The target was an Smr domain-containing protein, possibly just one domain of it: MPRRVRRLSVDLHGHDVITALELAIVRVAEAQRNGYEEIELLHGAVDVEEPVEEGRGRIKWELRRMARGGRFNQWIQPDRTWEKAGSLVLHLRPNSQPRPQGWSREPPHRHRR

The starting binder was an antibody Fv: VH: QVQLQESGPGLVKPSETLSLTCTVSGFSISNGIWHWVRQAPGKGLEWLGVILFAENTYYNTPFTSRLTISVDTSKNQFSLKLSSVTAADTAVYYCARLSAVQRDHWGQGTLVTVSS VL: EIVLTQSPDFQSVTPKEKVTITCRASQSVGSSLHWYQQKPDQSPKLLIKHATELVSGIPSRFSGSGSGTDFTLTINSLEAEDAATYYCQQTNSITFTFGQGTKLEIK

Predicted complex (target, then binder):
Amino acid sequence: MPRRVRRLSVDLHGHDVITALELAIVRVAEAQRNGYEEIELLHGAVDVEEPVEEGRGRIKWELRRMARGGRFNQWIQPDRTWEKAGSLVLHLRPNSQPRPQGWSREPPHRHRR
Amino acid sequence: QVQLQESGPGLVKPSETLSLTCTVSGFSISNGIWHWVRQAPGKGLEWLGVILFAENTYYNTPFTSRLTISVDTSKNQFSLKLSSVTAADTAVYYCARLSAVQRDHWGQGTLVTVSS
Amino acid sequence: EIVLTQSPDFQSVTPKEKVTITCRASQSVGSSLHWYQQKPDQSPKLLIKHATELVSGIPSRFSGSGSGTDFTLTINSLEAEDAATYYCQQTNSITFTFGQGTKLEIK
Repeated sequence: MPRRVRRLSVDLHGHDVITALELAIVRVAEAQRNGYEEIELLHGAVDVEEPVEEGRGRIKWELRRMARGGRFNQWIQPDRTWEKAGSLVLHLRPNSQPRPQGWSREPPHRHRR
Repeated sequence: QVQLQESGPGLVKPSETLSLTCTVSGFSISNGIWHWVRQAPGKGLEWLGVILFAENTYYNTPFTSRLTISVDTSKNQFSLKLSSVTAADTAVYYCARLSAVQRDHWGQGTLVTVSS
Repeated sequence: EIVLTQSPDFQSVTPKEKVTITCRASQSVGSSLHWYQQKPDQSPKLLIKHATELVSGIPSRFSGSGSGTDFTLTINSLEAEDAATYYCQQTNSITFTFGQGTKLEIK
């Protein structure tokens, strides 16, 4: 059986687009500082296959642009990025001296969905 | 420490293009989300548009045909061009980093007057 | 377009009184509603994010409440320095909008 990876999951789907993208950057940095091995950014829009679909899938599309454009590169191993239909999995750079605290407050989800 | 400062001409003639630049220090422009907001004298705040991570832009609906937001990563600057201006475009223009996760940052604002 | 309507447009208030400003959205914005303060000749400053979260360094006399379409900014025990114009702003849409503003004066 493969070893279980220490992975943080962040549900971005419940946030507005700008909040989701900023939370993504903040959580990636914080998870790397805390010594996580992976972070999974849940963005939904599983059925959205084309990047030009307006209104739906915008978080998904912008996160993939960010990853491909190197916006996470200071915290991750970019060649190990996994783009799943409903999430983006980033493999964090190892941290031998993790910090146990310092998590930014997560904004509330928009509710009603 | 993140700082933003607007620069550009304070006077623009009607029908010409209003052009402003925001210089960012303390943060790489390619890693942020950057906004333009304006305020006509004695009036409220009006959101103009945003550029995401030096790539995608979104504009307020009334401005989609006249407004361009662009970036110069080598100078760590982002810019506003508003074409075909009229007196109604007279305002204080702000560049801003509007963050609902962390702290907001604003330039000090620059007045642009549209007059003959 | 999501329209934000503030009430009142203007209020003259006495120090130490409780002040309530409302913001109503034309459609639900969930909790993606934020409050700014702008003093004369200054840039705006964020006070409350996501309807209820007080920004670090903002005095505890400021608070926010509401969700969906109806939101309230409250100033408990008004101080002279709170004379300013207050704006609500929504980020539920990628195209942001501001309310028209509420001007508070001290009297």

The site centred on the target helix carrying Ile18, Leu21, Glu22 and Ile25, with Asp16 just before it. Glu62, Arg65, Arg71 and Trp75 lay on the VH side, and a loop running through Arg105, Pro107 and Arg110 lay mainly on the VL side. Below, binder residues are marked VH or VL, and unmarked residues belong to the target. Numbering is sequential along each chain and follows no antibody scheme. All structures and changes in binding were computed predictions, and none was checked by experiment.

The first trial changed VH serine 30 to aspartate and VL serine 32 to aspartate, and the modelled interface deteriorated sharply. VL Ser32 had hydrogen-bonded to Asp16, whereas VL Asp32 set one negative charge beside another. Neighbouring VL hydrogen bonds to Arg110 and the His109 backbone also disappeared. VH Asp30 gained a hydrogen bond from its backbone to Arg71, but the repulsion probably outweighed it. The starting design remained the running best.

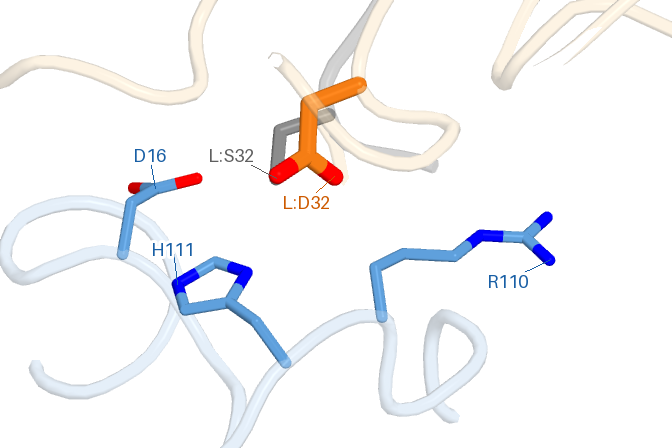
VL serine 32 to aspartate, with the old side chain in gray, the new one in orange, and target Asp16, Arg110 and His111 in blue. These views use one predicted model apiece and draw its polar contacts as dashes; the discussion ignores those that don't recur across predictions.

The second trial changed VH serine 30 to leucine and VH asparagine 31 to leucine. The modelled interface improved. Both original residues had only grazed Arg71. Both leucines packed against it, and VH Leu30 also hydrogen-bonded to it through the backbone. Arginine has a hydrocarbon stem beneath its charged tip, which may explain why nonpolar neighbours suited it. The replacements could not be credited separately, and both were carried forward.

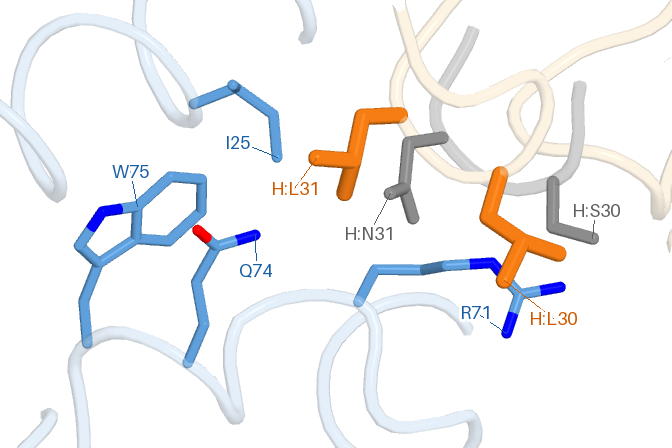
VH serine 30 to leucine and VH asparagine 31 to leucine, beside target Ile25, Arg71, Gln74 and Trp75.

With VH leucine 31 to valine and VL serine 32 to arginine, in the third trial, the modelled interface deteriorated. Yet the new contacts looked attractive. VH Val31 kept Arg71 and reached Ile25 and Trp75. VL Arg32 turned the hydrogen bond with Asp16 into a salt bridge and bonded to Thr19 and the Pro108 backbone. VL Thr91 did lose its own bond to Asp16, a possible cost of the bulkier neighbour, but the contacts did not fully explain the result.

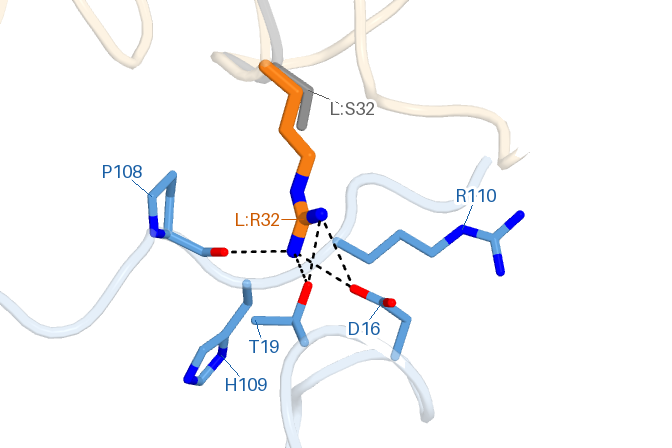
VL serine 32 to arginine near target Asp16, Thr19, Pro108 and Arg110, with the old binder laid onto the new pose.

The fourth trial paired VH serine 99 to methionine with VL threonine 91 to asparagine, and the modelled interface deteriorated greatly. VH Ser99 had hydrogen-bonded to Glu22, and VL Thr91 to Asp16. Their successors hardly met those acids. Methionine has no hydroxyl to offer, and although asparagine can donate a hydrogen bond, its geometry apparently did not fit here.

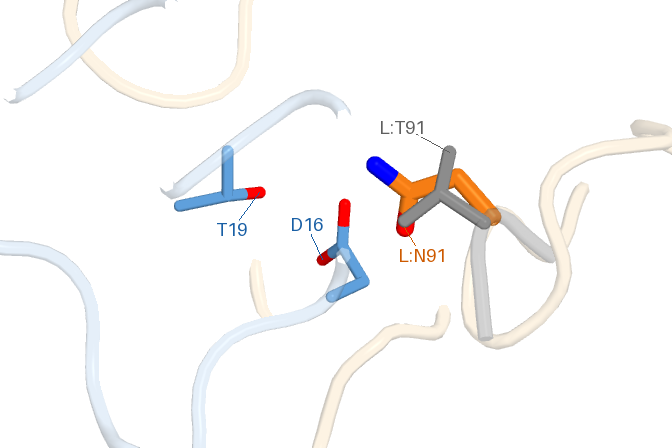
VL threonine 91 to asparagine, with target Asp16 and Thr19.

In the fifth trial, VH leucine 52 to arginine came with VL serine 32 to tyrosine. The modelled interface deteriorated. VH Leu52 had lightly touched Ile18, Leu21 and Glu62, and VL Ser32 had held Asp16, but neither new residue kept a stable contact. The binder shifted, losing the bonds from VH Tyr58 to Glu62 and from VL Thr91 to Asp16. The larger side chains may not have fitted the earlier pose.

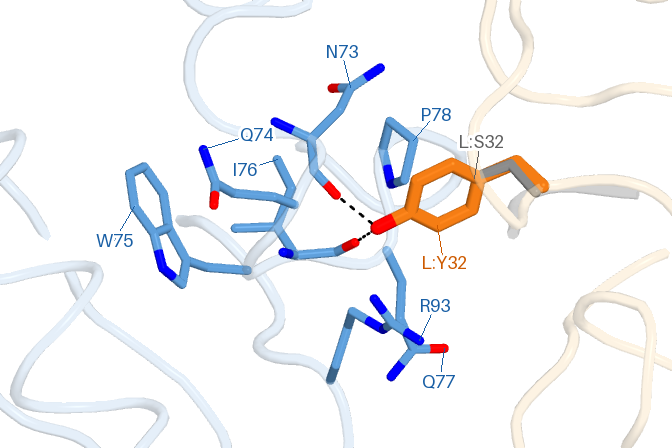
VL serine 32 to tyrosine, with the old binder laid onto the new pose and target Asn73 through Pro78 and Arg93 drawn.

After the sixth trial changed VH isoleucine 33 to arginine and VL serine 31 to tyrosine, the modelled interface deteriorated severely. VH Ile33 had rested against Ile18 and Glu22. VH Arg33 kept the first contact and formed a salt bridge with Glu22, while VL position 31 stayed marginal. However, the pose moved, and the bonds from VH Tyr58 to Glu62 and from VL Ser32 to Asp16 broke. New salt bridges, here and elsewhere, seemingly could not repay those losses.

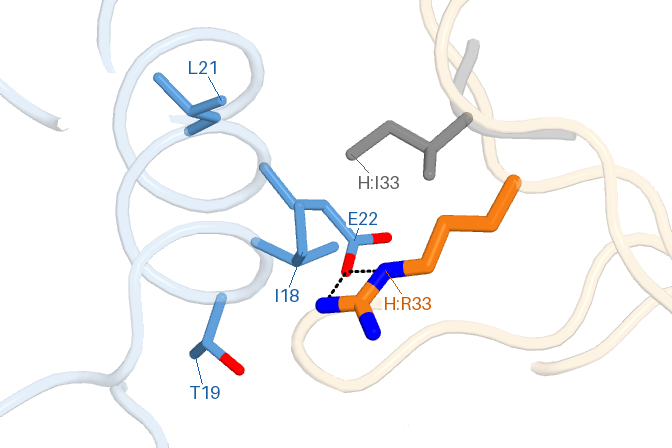
VH isoleucine 33 to arginine, with target Ile18, Thr19, Leu21 and Glu22.

The seventh trial changed VL glycine 30 to serine and VL asparagine 92 to glutamine, and the modelled interface improved. VL Ser30 packed against Arg110, which the glycine had scarcely reached. VL Gln92 kept a side-chain hydrogen bond to Arg110, though not the backbone one, and VL Ser32 gained a bond to the same arginine. Surrounding it with neutral polar groups plausibly helped. Both replacements joined the two VH leucines in the running best.

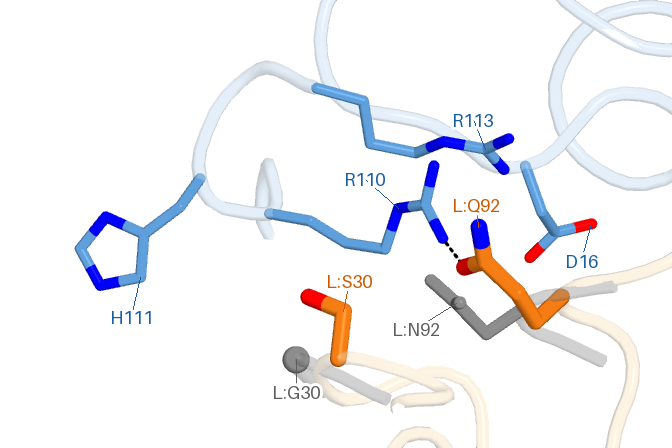
VL glycine 30 to serine and VL asparagine 92 to glutamine, near target Asp16, Arg110, His111 and Arg113.

The eighth trial combined VH glycine 32 to asparagine with the reversal of VL serine 30 to glycine. The modelled interface deteriorated. In the running best, the VH Gly32 backbone hydrogen-bonded to Arg71, but VH Asn32 made no lasting contact, perhaps because a side chain altered the loop's shape. VL Gly30 gave up the packing against Arg110. Either loss could have mattered.

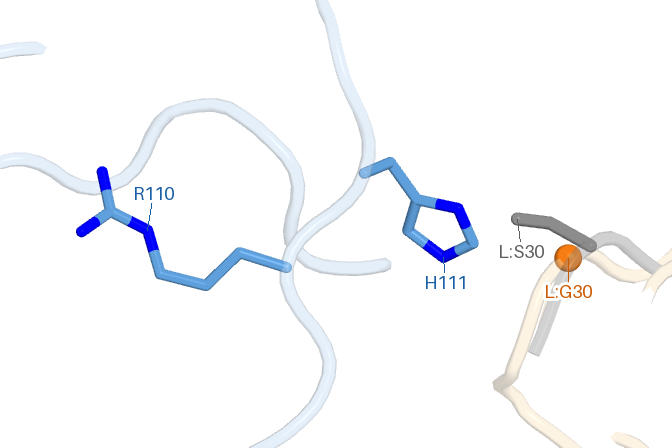
VL serine 30 to glycine, with target Arg110 and His111.

VH glutamate 55 to isoleucine and VL threonine 91 to serine, the ninth trial, left the modelled interface essentially unchanged. VL Ser91 preserved the bond to Asp16, suggesting that a small hydroxyl side chain sufficed. VH Ile55 lay against Arg65 and Arg71, where the glutamate had only brushed Arg65. Meanwhile VH Leu30 left Trp75 and VH Gly32 lost its bond to Arg71, so gains and losses may have cancelled. Neither replacement was kept.

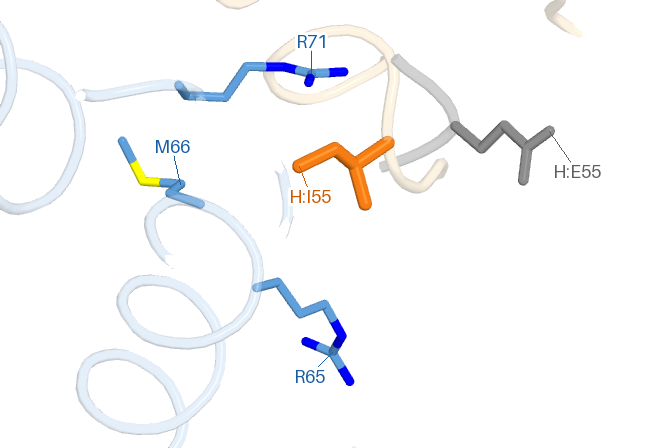
VH glutamate 55 to isoleucine, beside target Arg65, Met66 and Arg71.

In the tenth trial, which changed VH asparagine 56 to valine and VL glutamine 92 to glutamate, the modelled interface deteriorated steeply. VH Asn56 had hydrogen-bonded to Glu62 and Arg65. Valine still touched Arg65, but its side chain could make neither bond. VL Glu92 formed a salt bridge with Arg110, so the missing VH bonds seemed the likelier cause, although the pairing left that unproven.

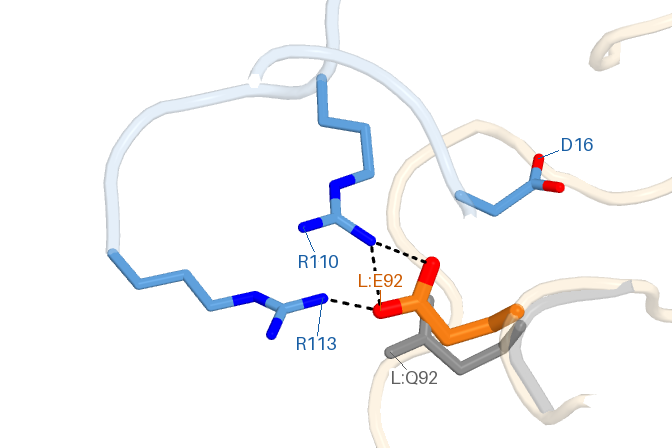
VL glutamine 92 to glutamate, with target Asp16, Arg110 and Arg113.

The eleventh trial changed VH leucine 52 to phenylalanine and VH glutamate 55 to isoleucine. The modelled interface held about level. VH Phe52 kept the contact with Leu21 and added Val17 and Glu62, but lacked the leucine's backbone bond to Arg71. VH Ile55 again leaned on Arg71. This region seemed to tolerate extra hydrophobic bulk without rewarding it, and the running best stood.

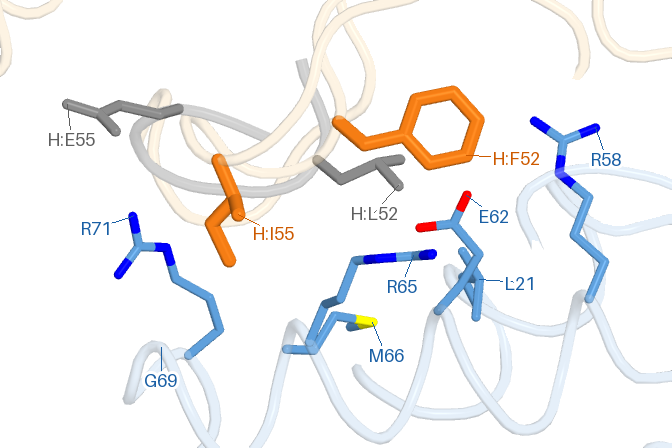
VH leucine 52 to phenylalanine and VH glutamate 55 to isoleucine, among target residues including Leu21, Glu62, Arg65 and Arg71.

The twelfth trial brought VH isoleucine 33 to valine and VL glutamate 53 to arginine, and the modelled interface deteriorated greatly. VH Ile33 had covered Leu21, Glu22 and Ile25 in the running best, while the shorter valine met Ile18 and Glu22. VL Glu53 had formed a salt bridge with Arg105, and arginine put a positive charge there instead. Repulsion was a plausible cause, possibly compounded by poorer packing on the helix.

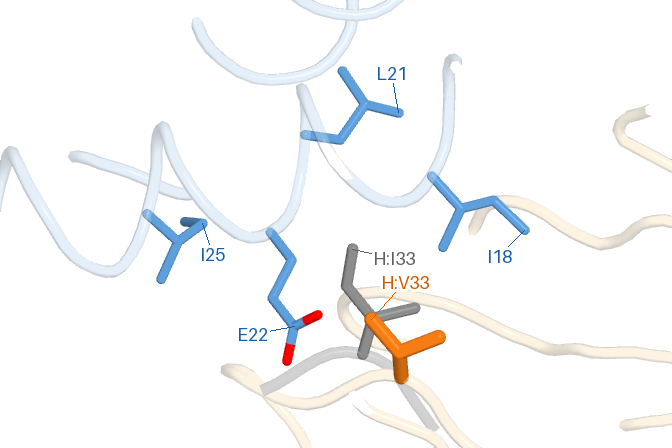
VH isoleucine 33 to valine, with target Ile18, Leu21, Glu22 and Ile25.

With VH leucine 52 to asparagine and VH serine 99 to tyrosine, in the thirteenth trial, the modelled interface deteriorated drastically. No reliable pose emerged, so the new contacts could not be read. The old ones suggested two hazards: a polar group where leucine had met Leu21, and a bulky ring where serine had bonded to Glu22.

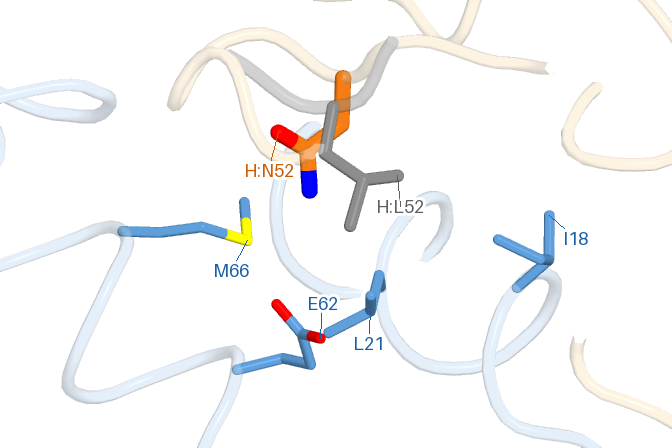
VH leucine 52 to asparagine, with the variant laid onto the earlier design's pose near target Ile18, Leu21, Glu62 and Met66.

The fourteenth trial changed VH leucine 31 to phenylalanine and VH serine 99 to aspartate. The modelled interface deteriorated. VH Phe31 extended the leucine's contact with Trp75 to Arg71 and Gln74. VH Asp99, however, exchanged the hydrogen bond to Glu22 for a close approach of negative charges, which probably cost more than the ring could supply.

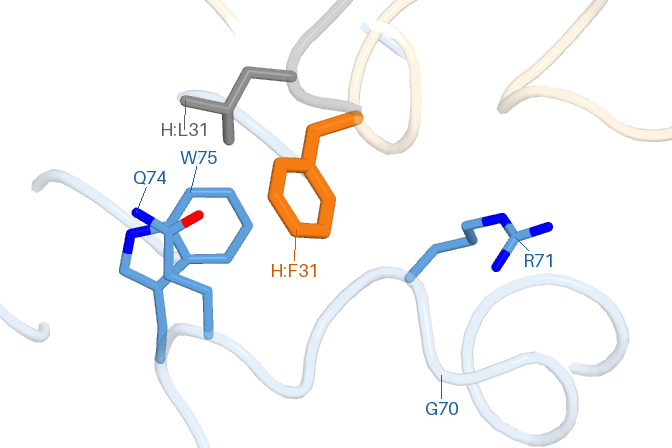
VH leucine 31 to phenylalanine near target Gly70, Arg71, Gln74 and Trp75, with the old binder laid onto the new pose.

When the fifteenth trial changed VH arginine 97 to glycine and VL serine 31 to aspartate, the modelled interface deteriorated sharply. The original residues had only skimmed Glu22 and Arg110, respectively, and neither successor held a contact. Such small direct losses did not explain the outcome. VH Arg97 may have supported the shape of its loop, which a flexible glycine could have loosened.

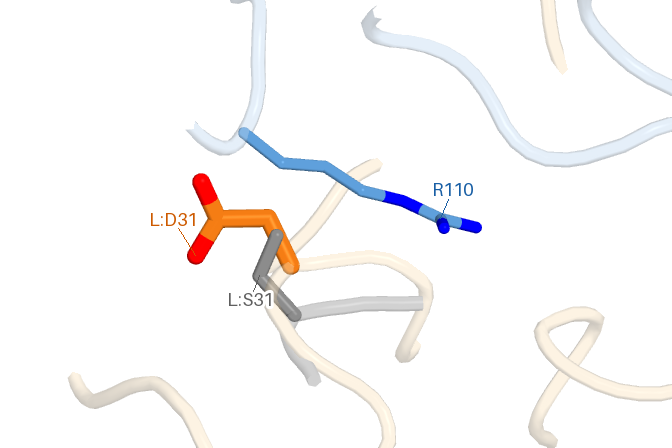
VL serine 31 to aspartate, with target Arg110.

The best design overall came from the seventh trial and carried VH Leu30, VH Leu31, VL Ser30 and VL Gln92. Its modelled interface was greatly improved over the start and was predicted with confidence.

Its sequence was: VH: QVQLQESGPGLVKPSETLSLTCTVSGFSILLGIWHWVRQAPGKGLEWLGVILFAENTYYNTPFTSRLTISVDTSKNQFSLKLSSVTAADTAVYYCARLSAVQRDHWGQGTLVTVSS VL: EIVLTQSPDFQSVTPKEKVTITCRASQSVSSSLHWYQQKPDQSPKLLIKHATELVSGIPSRFSGSGSGTDFTLTINSLEAEDAATYYCQQTQSITFTFGQGTKLEIK

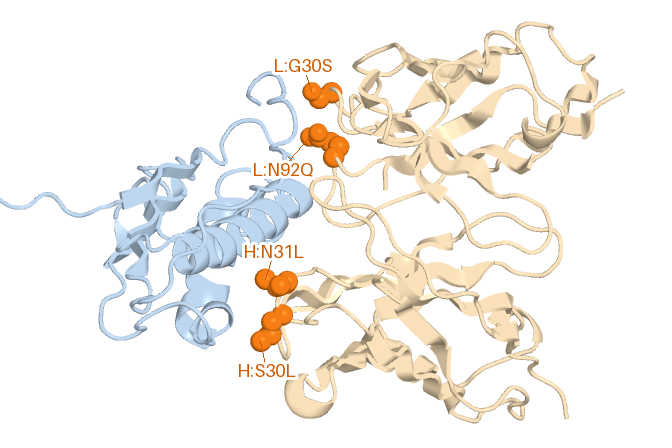
The whole final complex, with the target in pale blue, the binder in pale orange, and side chains that differ from the start as orange spheres.

Taken together, the predictions favored neutral hydrogen-bond donors at the target's acids: small hydroxyl side chains at VL 32 and VL 91 for Asp16, VH Ser99 for Glu22, and VH Asn56 and VH Tyr58 for Glu62. They favored hydrophobic cover for the helix, with VH Ile33 on Leu21 and Ile25, leucine or phenylalanine at VH 52, and VL Ile94 and VL Phe96 on Ile18. Near Arg71 and Trp75 they preferred leucines at VH 30 and VH 31, followed by VH Gly32. On the other side, they preferred VL Ser30 and VL Gln92 around Arg110, and VL Glu53 opposite Arg105.

Because replacements came in pairs, these preferences remained inferences, and some rested on contacts alone. The predictions argued against like charges beside Asp16, Glu22 or Arg105, bulky side chains at VL 32 or VH 99, and new salt bridges gained at the expense of existing hydrogen bonds.